The target is a bacterial HIT domain-containing protein.

Target sequence: MLTNRQSSTAHNAEKGGLFIMKKDDCIFCKLANGDIPTNALYEDDIVKVIFDLGPATRGHVLVVPKEHFDNIFSMDEKTAGHVFAVASKIAKFLNDELGCDGMNLLQNNGEIAGQTVFHFHMHIIPRYKGDSVSLKWQEGKLDEKLAHDLIEKLASQQ

Starting nanobody, numbered sequentially along its chain: QVQLQESGGGLVQAGGSLRLSCAASGTISSNNVMGWYRQAPGKEREFVATILIDGVTGYADSVKGRFTISRDNAKNTVYLQMNSLKPEDTAVYYCAVIELSAPGSWRATYYWGQGTQVTVSS

Predicted structure:
């Protein structure tokens, strides 16, 4: 167990039966936990919702857990569920208040997927006709053998 | 290019008060955070309090309710009012300007003052 306030390595404190890890050199750890203040749209014991300082669109926010996870692969299911529940609530609020034409919830894991800050964060991006956001791909064909193999493999682990 | 000048440190008895000031000069981005950090002998520098340009604050748990941070944006000056001082508050207090940069890789750049000694006698 690492202490929460130490050098550049991961540090943590146990709270209410949950393990909370922070990193001293992570700016999102500092923002989520209040070491660097920011205007928060929402905050609870687990997450802080902050405004993106380089927004893709008007109203772009980030759901940032207070515990440090590099990405979704190191995150426990309870925290992941809470992040999505907050994201759902905030997305509904923003949709009503901003009158946007749509909305993306986007969470990137790894550099190839577009992750640039290696502290898990979920984007909530209001969409407007004519905005500059592009999330398109070229459609491929379903690999039926792979799909069958994955279904079988996952079932065998349960 | 950012220069920070702290003042207001000194010796005070436990239970007393001090007010620290720090004036920043030079080119400061509009995204700056100003704040106070401290370093006791044999310990690492630790966060005390920070304040955004619009007045949003953050405090370390050990100082909440006793310390108040404020800023005068016209003078680029940050203040730390320290009340109910305890011997464990004894440290060199450093003024900081923190510039946040986005988009892309979100970075914090720290500019530090020279520090001012605060000593709280029991």
């Amino acid at each position: 167990m690492l202490t929460n306030r130490q050098s550049s390595t991961a540090h943590n404190a146990e709270k209410g039966g949950l393990f909370i890890m922070k990193k001293d050199d992570c700016i999102f750890c500092k923002l989520a936990n209040g070491d660097i203040p920011t205007n928060a749209l929402y905050e609870d014991d687990i997450v802080k919702v902050i405004f993106d300082l380089g927004p893709a669109t008007r109203g772009h926010v980030l759901v940032v857990p207070k515990e440090h996870f590099d990405n979704i692969f190191s995150m426990d299911e309870k925290t992941a569920g809470h992040v999505f529940a907050v994201a759902s609530k905030i997305a509904k609020f923003l949709n009503d208040e901003l009158g946007c034409d749509g909305m993306n919830l986007l969470q990137n894991n790894g550099e190839i997927a577009g992750q640039t800050v290696f502290h898990f964060h979920m984007h909530i991006i209001p969409r407007y006709k004519g905005d500059s956001v592009s999330l398109k791909w070229q459609e491929g064909k379903l690999d039926e053998k792979l799909a069958h193999d994955l279904i079988e493999k996952l079932a065998s682990q349960q | 290019q950012v220069q920070l000048q702290e003042s207001g440190g000194g010796l005070v008895q436990a239970g007393g008060s001090l007010r620290l000031s720090c004036a920043a000069s030079g080119t400061i981005s509009s995204n700056n955070v100003m704040g106070w950090y401290r370093q006791a002998p044999g310990k690492e520098r630790e966060f005390v309090a920070t304040i955004l340009i619009d007045g949003v604050t953050g405090y370390a748990d050990s100082v909440k309710g006793r310390f108040t941070i404020s800023r005068d944006n016209a003078k680029n000056t940050v203040y730390l009012q320290m009340n109910s001082l305890k011997p464990e508050d004894t440290a060199v207090y450093y003024c900081a300007v923190i510039e946040l940069s986005a988009p892309g890789s979100w970075r914090a750049t720290y500019y530090w003052g020279q520090g001012t000694q605060v000593t709280v006698s029991s």

Every structure and effect described here is predicted by computation, not measured.

Following P103->R, the nanobody is predicted to bind the target more strongly. P103, in CDR3, only grazes the target's G54, and the arginine finds no lasting partner, so the gain is not explained by a new charged contact. The differences lie nearby: a hydrogen bond to the backbone of target T116 passes from binder G104 to S105, and binder A108 comes to rest against target I27. Proline restricts the backbone, and removing it may let the loop settle into a better fit. This variant becomes the working design.

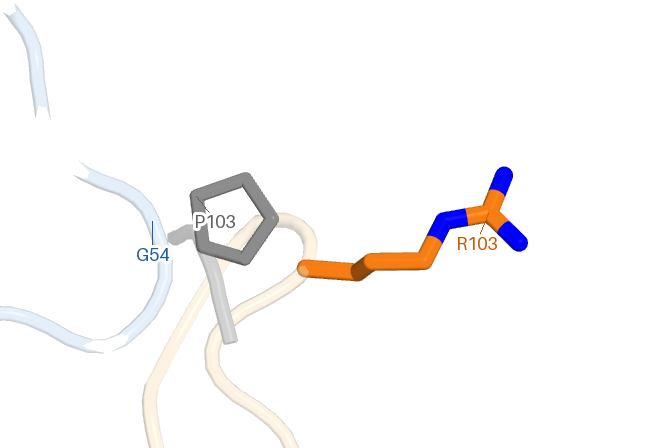
P103->R beside target G54, with the old side chain in gray, the new one in orange and the target in blue. Only one of the repeated predictions is pictured each time, with dashes for its possible hydrogen bonds; the description keeps to bonds found in a majority of the models.

The L52->Y variant's modelled grip on the target is far looser than before. In CDR2, L52 lies against P37 and T38 of a target loop, whereas with tyrosine the nanobody cannot be placed on the target with confidence. A plausible reading is that the space suits a leucine but cannot take a long, rigid aromatic side chain. The working design keeps its leucine.

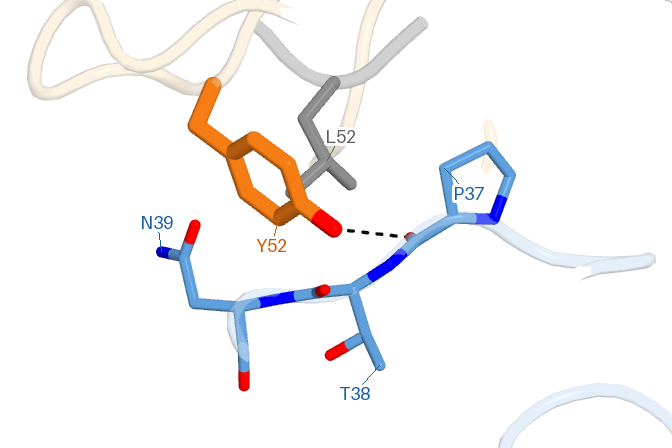
L52->Y with target residues P37, T38 and N39.

Introduce V56->I and the prediction shows essentially no shift in binding. Both side chains at this CDR2 position merely brush the target's P37, T38 and N39, so the extra methylene group finds little to bury itself against. Elsewhere, binder L100 loses its contact with target I27 at no evident net cost. The mutation is not carried forward.

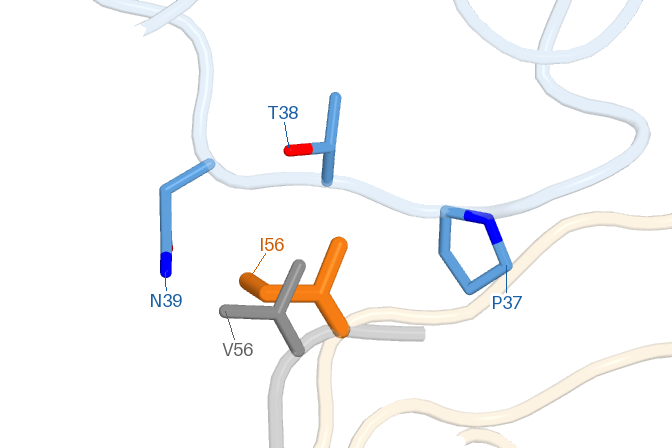
V56->I with target residues P37, T38 and N39.

Predicted affinity following Y110->P turns out far lower. Y110, in CDR3, forms a hydrogen bond with K30 in a target helix, and the proline variant yields no reliable bound structure. Proline has no side-chain group that could make this bond, and it also removes a backbone NH and constrains the chain. Either the missing bond or a distorted CDR3 could be responsible, and this variant does not separate them. Y110 stays.

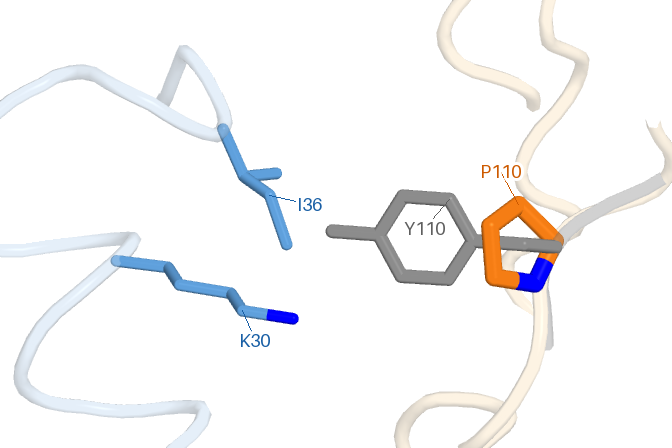
Y110->P, with the variant laid onto the earlier design's pose, near target K30 and I36.

Following L100->Y, the nanobody is expected to bind much more weakly. L100 of CDR3 nestles among the target's I27, I36 and L53, an aliphatic side chain in an aliphatic patch. With tyrosine, the arrangement of the complex becomes uncertain. The ring is probably too bulky for this setting, and its hydroxyl may have to give up water without finding another hydrogen-bond partner. Leucine is retained.

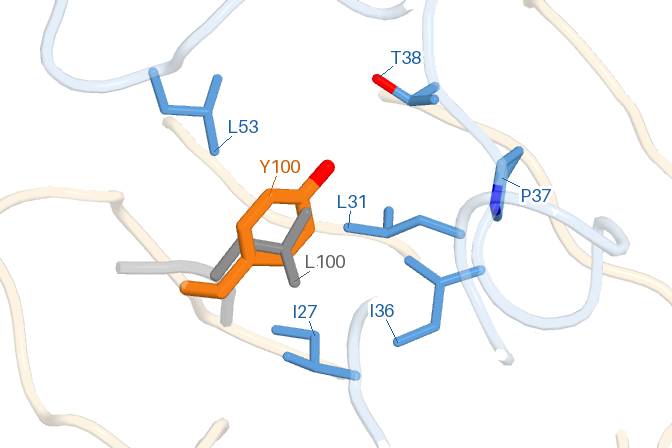
L100->Y, with the variant superposed on the earlier design's pose, among target I27, L31, I36, P37, T38 and L53.

The L52->P variant's predicted grip is looser than that of the working design. Proline still lies against target P37 but gives up leucine's contact with T38, and the hydrogen bond from binder D54 to target N39 disappears as well. The short ring has less reach, and its backbone constraint may shift CDR2 enough to misalign the aspartate. A mutation can thus cost contacts that belong to its neighbours, and this one is set aside.

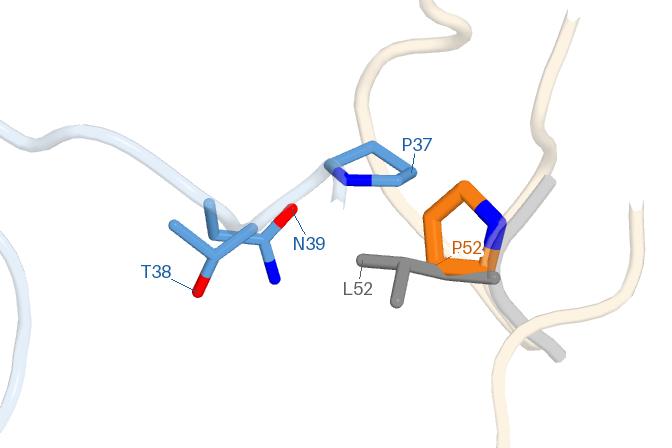
L52->P with target residues P37, T38 and N39.

Introduce N31->F and what you get is a large improvement in predicted binding. Neither asparagine nor phenylalanine at this CDR1 position makes a persistent contact with the target, so the contacts do not explain the result. An indirect effect on the conformation of the binding loops is possible, but remains conjecture. F31 joins R103 in the working design.

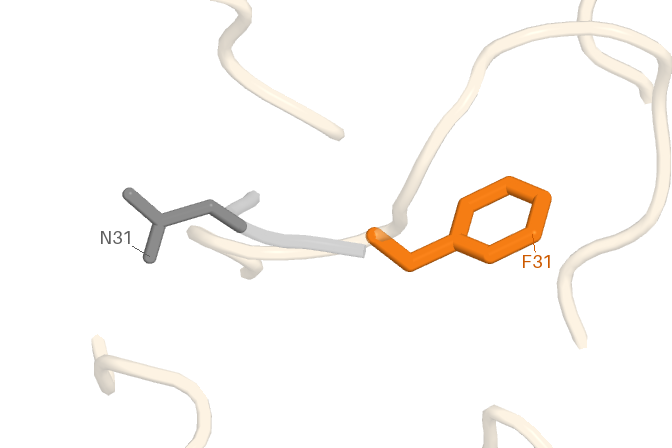
N31->F, with the old binder laid onto the new pose and no target residue close enough to be drawn.

Computed affinity following D54->Q turns out much lower. D54 in CDR2 is hydrogen-bonded to the target's N39, which glutamine only skims. Binder V56, which in the present working design rests on target P37, loses that contact too. Glutamine can form hydrogen bonds, but it is longer than aspartate and uncharged, which suggests that this site needs a particular reach or charge as well as polarity. The aspartate is kept.

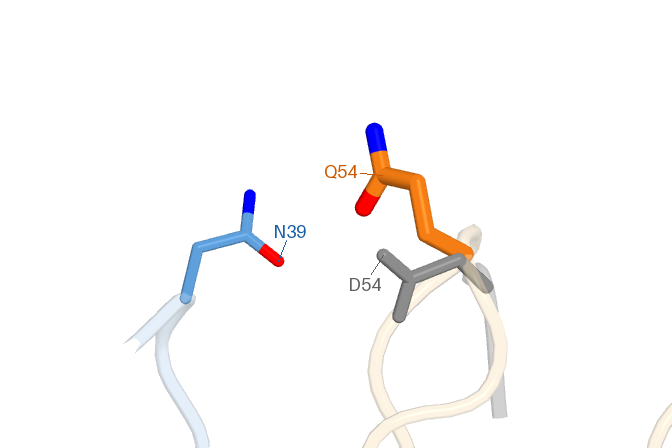
D54->Q beside target N39.

Following A108->S, the modelled nanobody binds far more weakly. The methyl group of A108, in CDR3, sits against target I27, while serine makes only glancing contact there. The two residues differ by a single hydroxyl, so the likely cause is the cost of placing a polar group against a hydrophobic surface. Alanine remains in the working design.

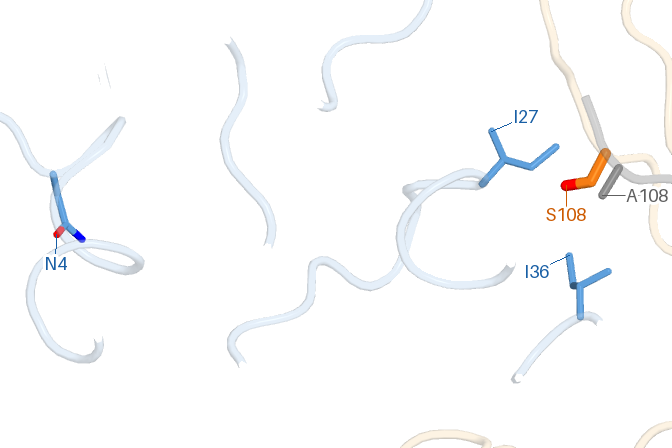
A108->S with target residues N4, I27 and I36.

The W106->F variant's grip on the target is predicted to be far looser. W106 of CDR3 occupies a largely hydrophobic site formed by the target's I27, F28, L31, D52, L53, L62 and V117. Phenylalanine keeps F28, D52, L53 and L62 but no longer reaches I27, L31 or V117. Binder F31 gains a contact with target L53, and binder L52 loses its contact with target T38. The smaller ring apparently leaves the site underfilled, and the adjustments elsewhere do not make up for it. Tryptophan is retained.

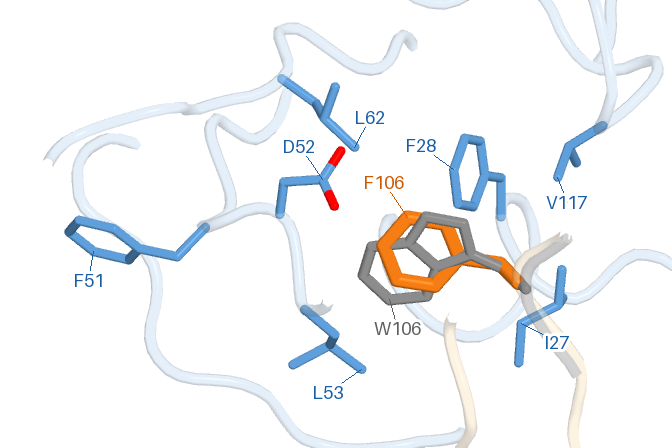
W106->F among target I27, F28, F51, D52, L53, L62 and V117.

Introduce W106->Y and the result is a steep decline in computed binding. The extensive contacts of tryptophan give way to a complex too uncertain to interpret in detail. Tyrosine offers both an aromatic ring and a hydrogen-bond donor, as tryptophan does, yet it too fails as a substitute. Taken together, the two variants suggest that the size and shape of the fused indole rings matter more than aromatic character alone. The working design is unchanged.

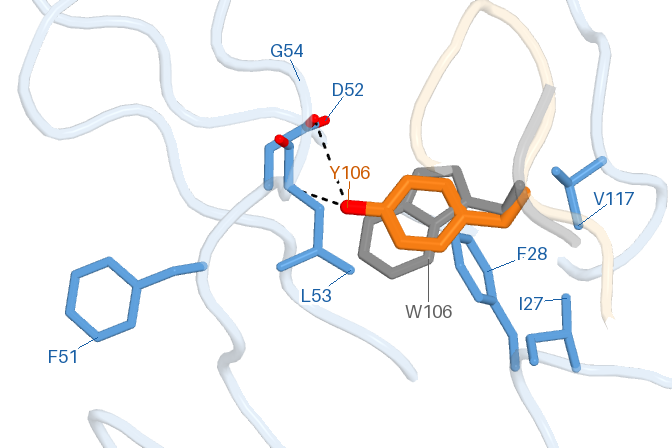
W106->Y among target I27, F28, F51, D52, L53, G54 and V117.

Predicted affinity following A108->L turns out about the same. Leucine preserves the contact with target I27 and extends to I36, but binder L100 loses its own contact with I36, and binder S105 loses its hydrogen bond to the backbone of target T116. These gains and losses may cancel. Set beside the serine variant, the result implies that position 108 tolerates added bulk more readily than added polarity. With no clear benefit, leucine is not adopted.

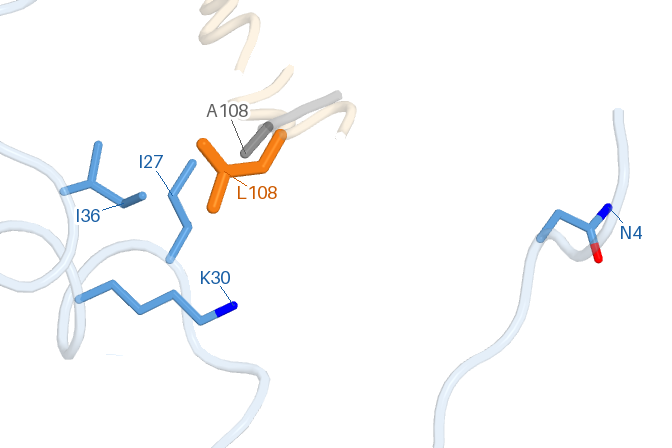
A108->L with target residues N4, I27, K30 and I36.

Following I51->S, the nanobody is predicted to bind more weakly. Either residue at this CDR2 position has only marginal contact with target P37, and the losses fall on others: binder T50 no longer hydrogen-bonds to the backbone of target D35, and binder V56 comes away from P37. In nanobodies this isoleucine usually points into the domain's core, so it probably supports the residues that face the target. I51 is kept.

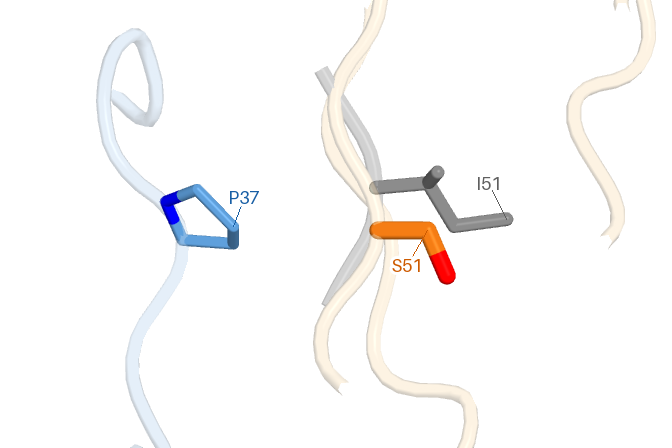
I51->S beside target P37.

The D54->R variant's computed grip is much looser than before. The hydrogen bond to target N39 is lost, and arginine establishes no stable contact in its place. Charge reversal may contribute, but neutral glutamine also fares badly here. The simpler inference is that neither longer side chain reproduces the way the short carboxylate meets N39. Aspartate again stays.

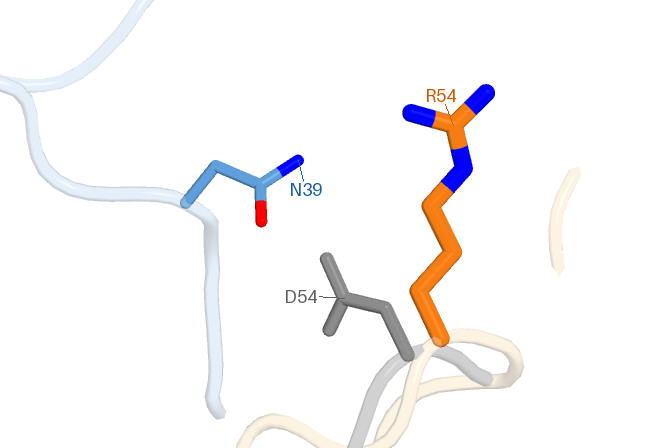
D54->R beside target N39.

Introduce L52->N and what you get is an improvement in predicted binding. Asparagine keeps the contact with target P37 and exchanges leucine's packing against T38 for a hydrogen bond to N39, which also remains bonded to binder D54. Asparagine is close to leucine in size and branching, so it plausibly fits the same space while adding a polar partner, without tyrosine's bulk or proline's backbone constraint. The mutation enters the working design.

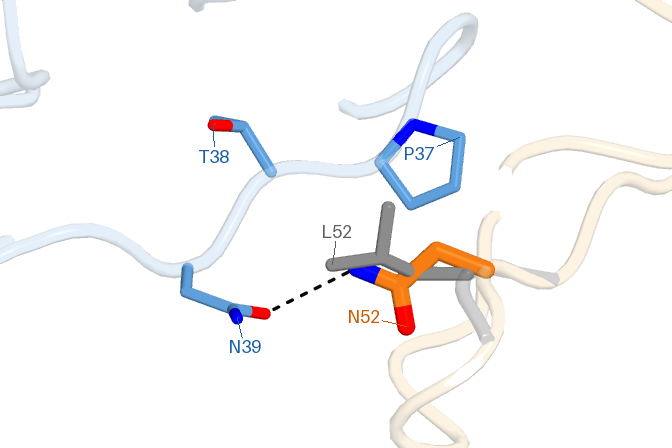
L52->N with target residues P37, T38 and N39.

The best design overall is N31->F + L52->N + P103->R. It is predicted to bind far more strongly than the starting nanobody, and its interface is modelled with confidence.

Final sequence: QVQLQESGGGLVQAGGSLRLSCAASGTISSFNVMGWYRQAPGKEREFVATINIDGVTGYADSVKGRFTISRDNAKNTVYLQMNSLKPEDTAVYYCAVIELSARGSWRATYYWGQGTQVTVSS

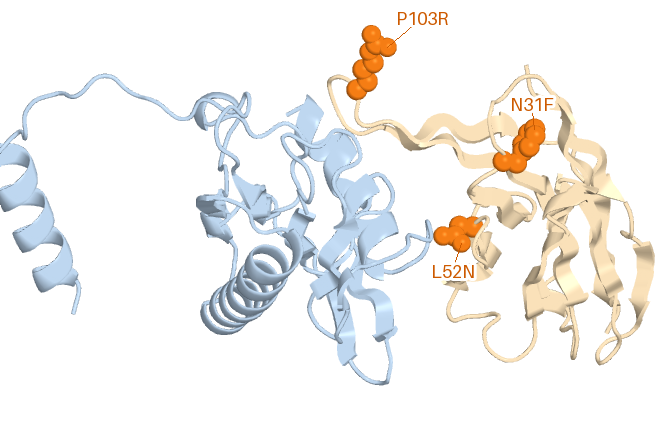
The whole final complex, with the target in pale blue, the binder in pale orange and the side chains that differ from the start as orange spheres.

Against this target, the predictions favor a binder that combines hydrophobic packing from CDR3 with well-placed hydrogen bonds from CDR2. In CDR3, they call for tryptophan at 106 to fill the site around target F28, L62 and V117, leucine at 100 against target I36 and L53, and a nonpolar residue at 108, where alanine suffices. Y110, bonded to target K30, is worth keeping, although it is compared only with proline.

In CDR2, the favored residues are short and polar, with N52 and D54 both engaging target N39 and the hydrophobic I51 probably supporting the loop. Binder V33, F47, T50, V56 and I98 cover the target loop from D35 to P37, and binder A102 meets target L53; of these, only V56 is varied, and isoleucine serves about as well there. F31 and R103 also raise predicted affinity, though neither has a steady target contact in the final design.

The changes that the predictions disfavor in the binder are a smaller aromatic ring at 106, tyrosine at 52 or 100, proline at 52 or 110, serine at 51 or 108, and the longer glutamine or arginine at 54.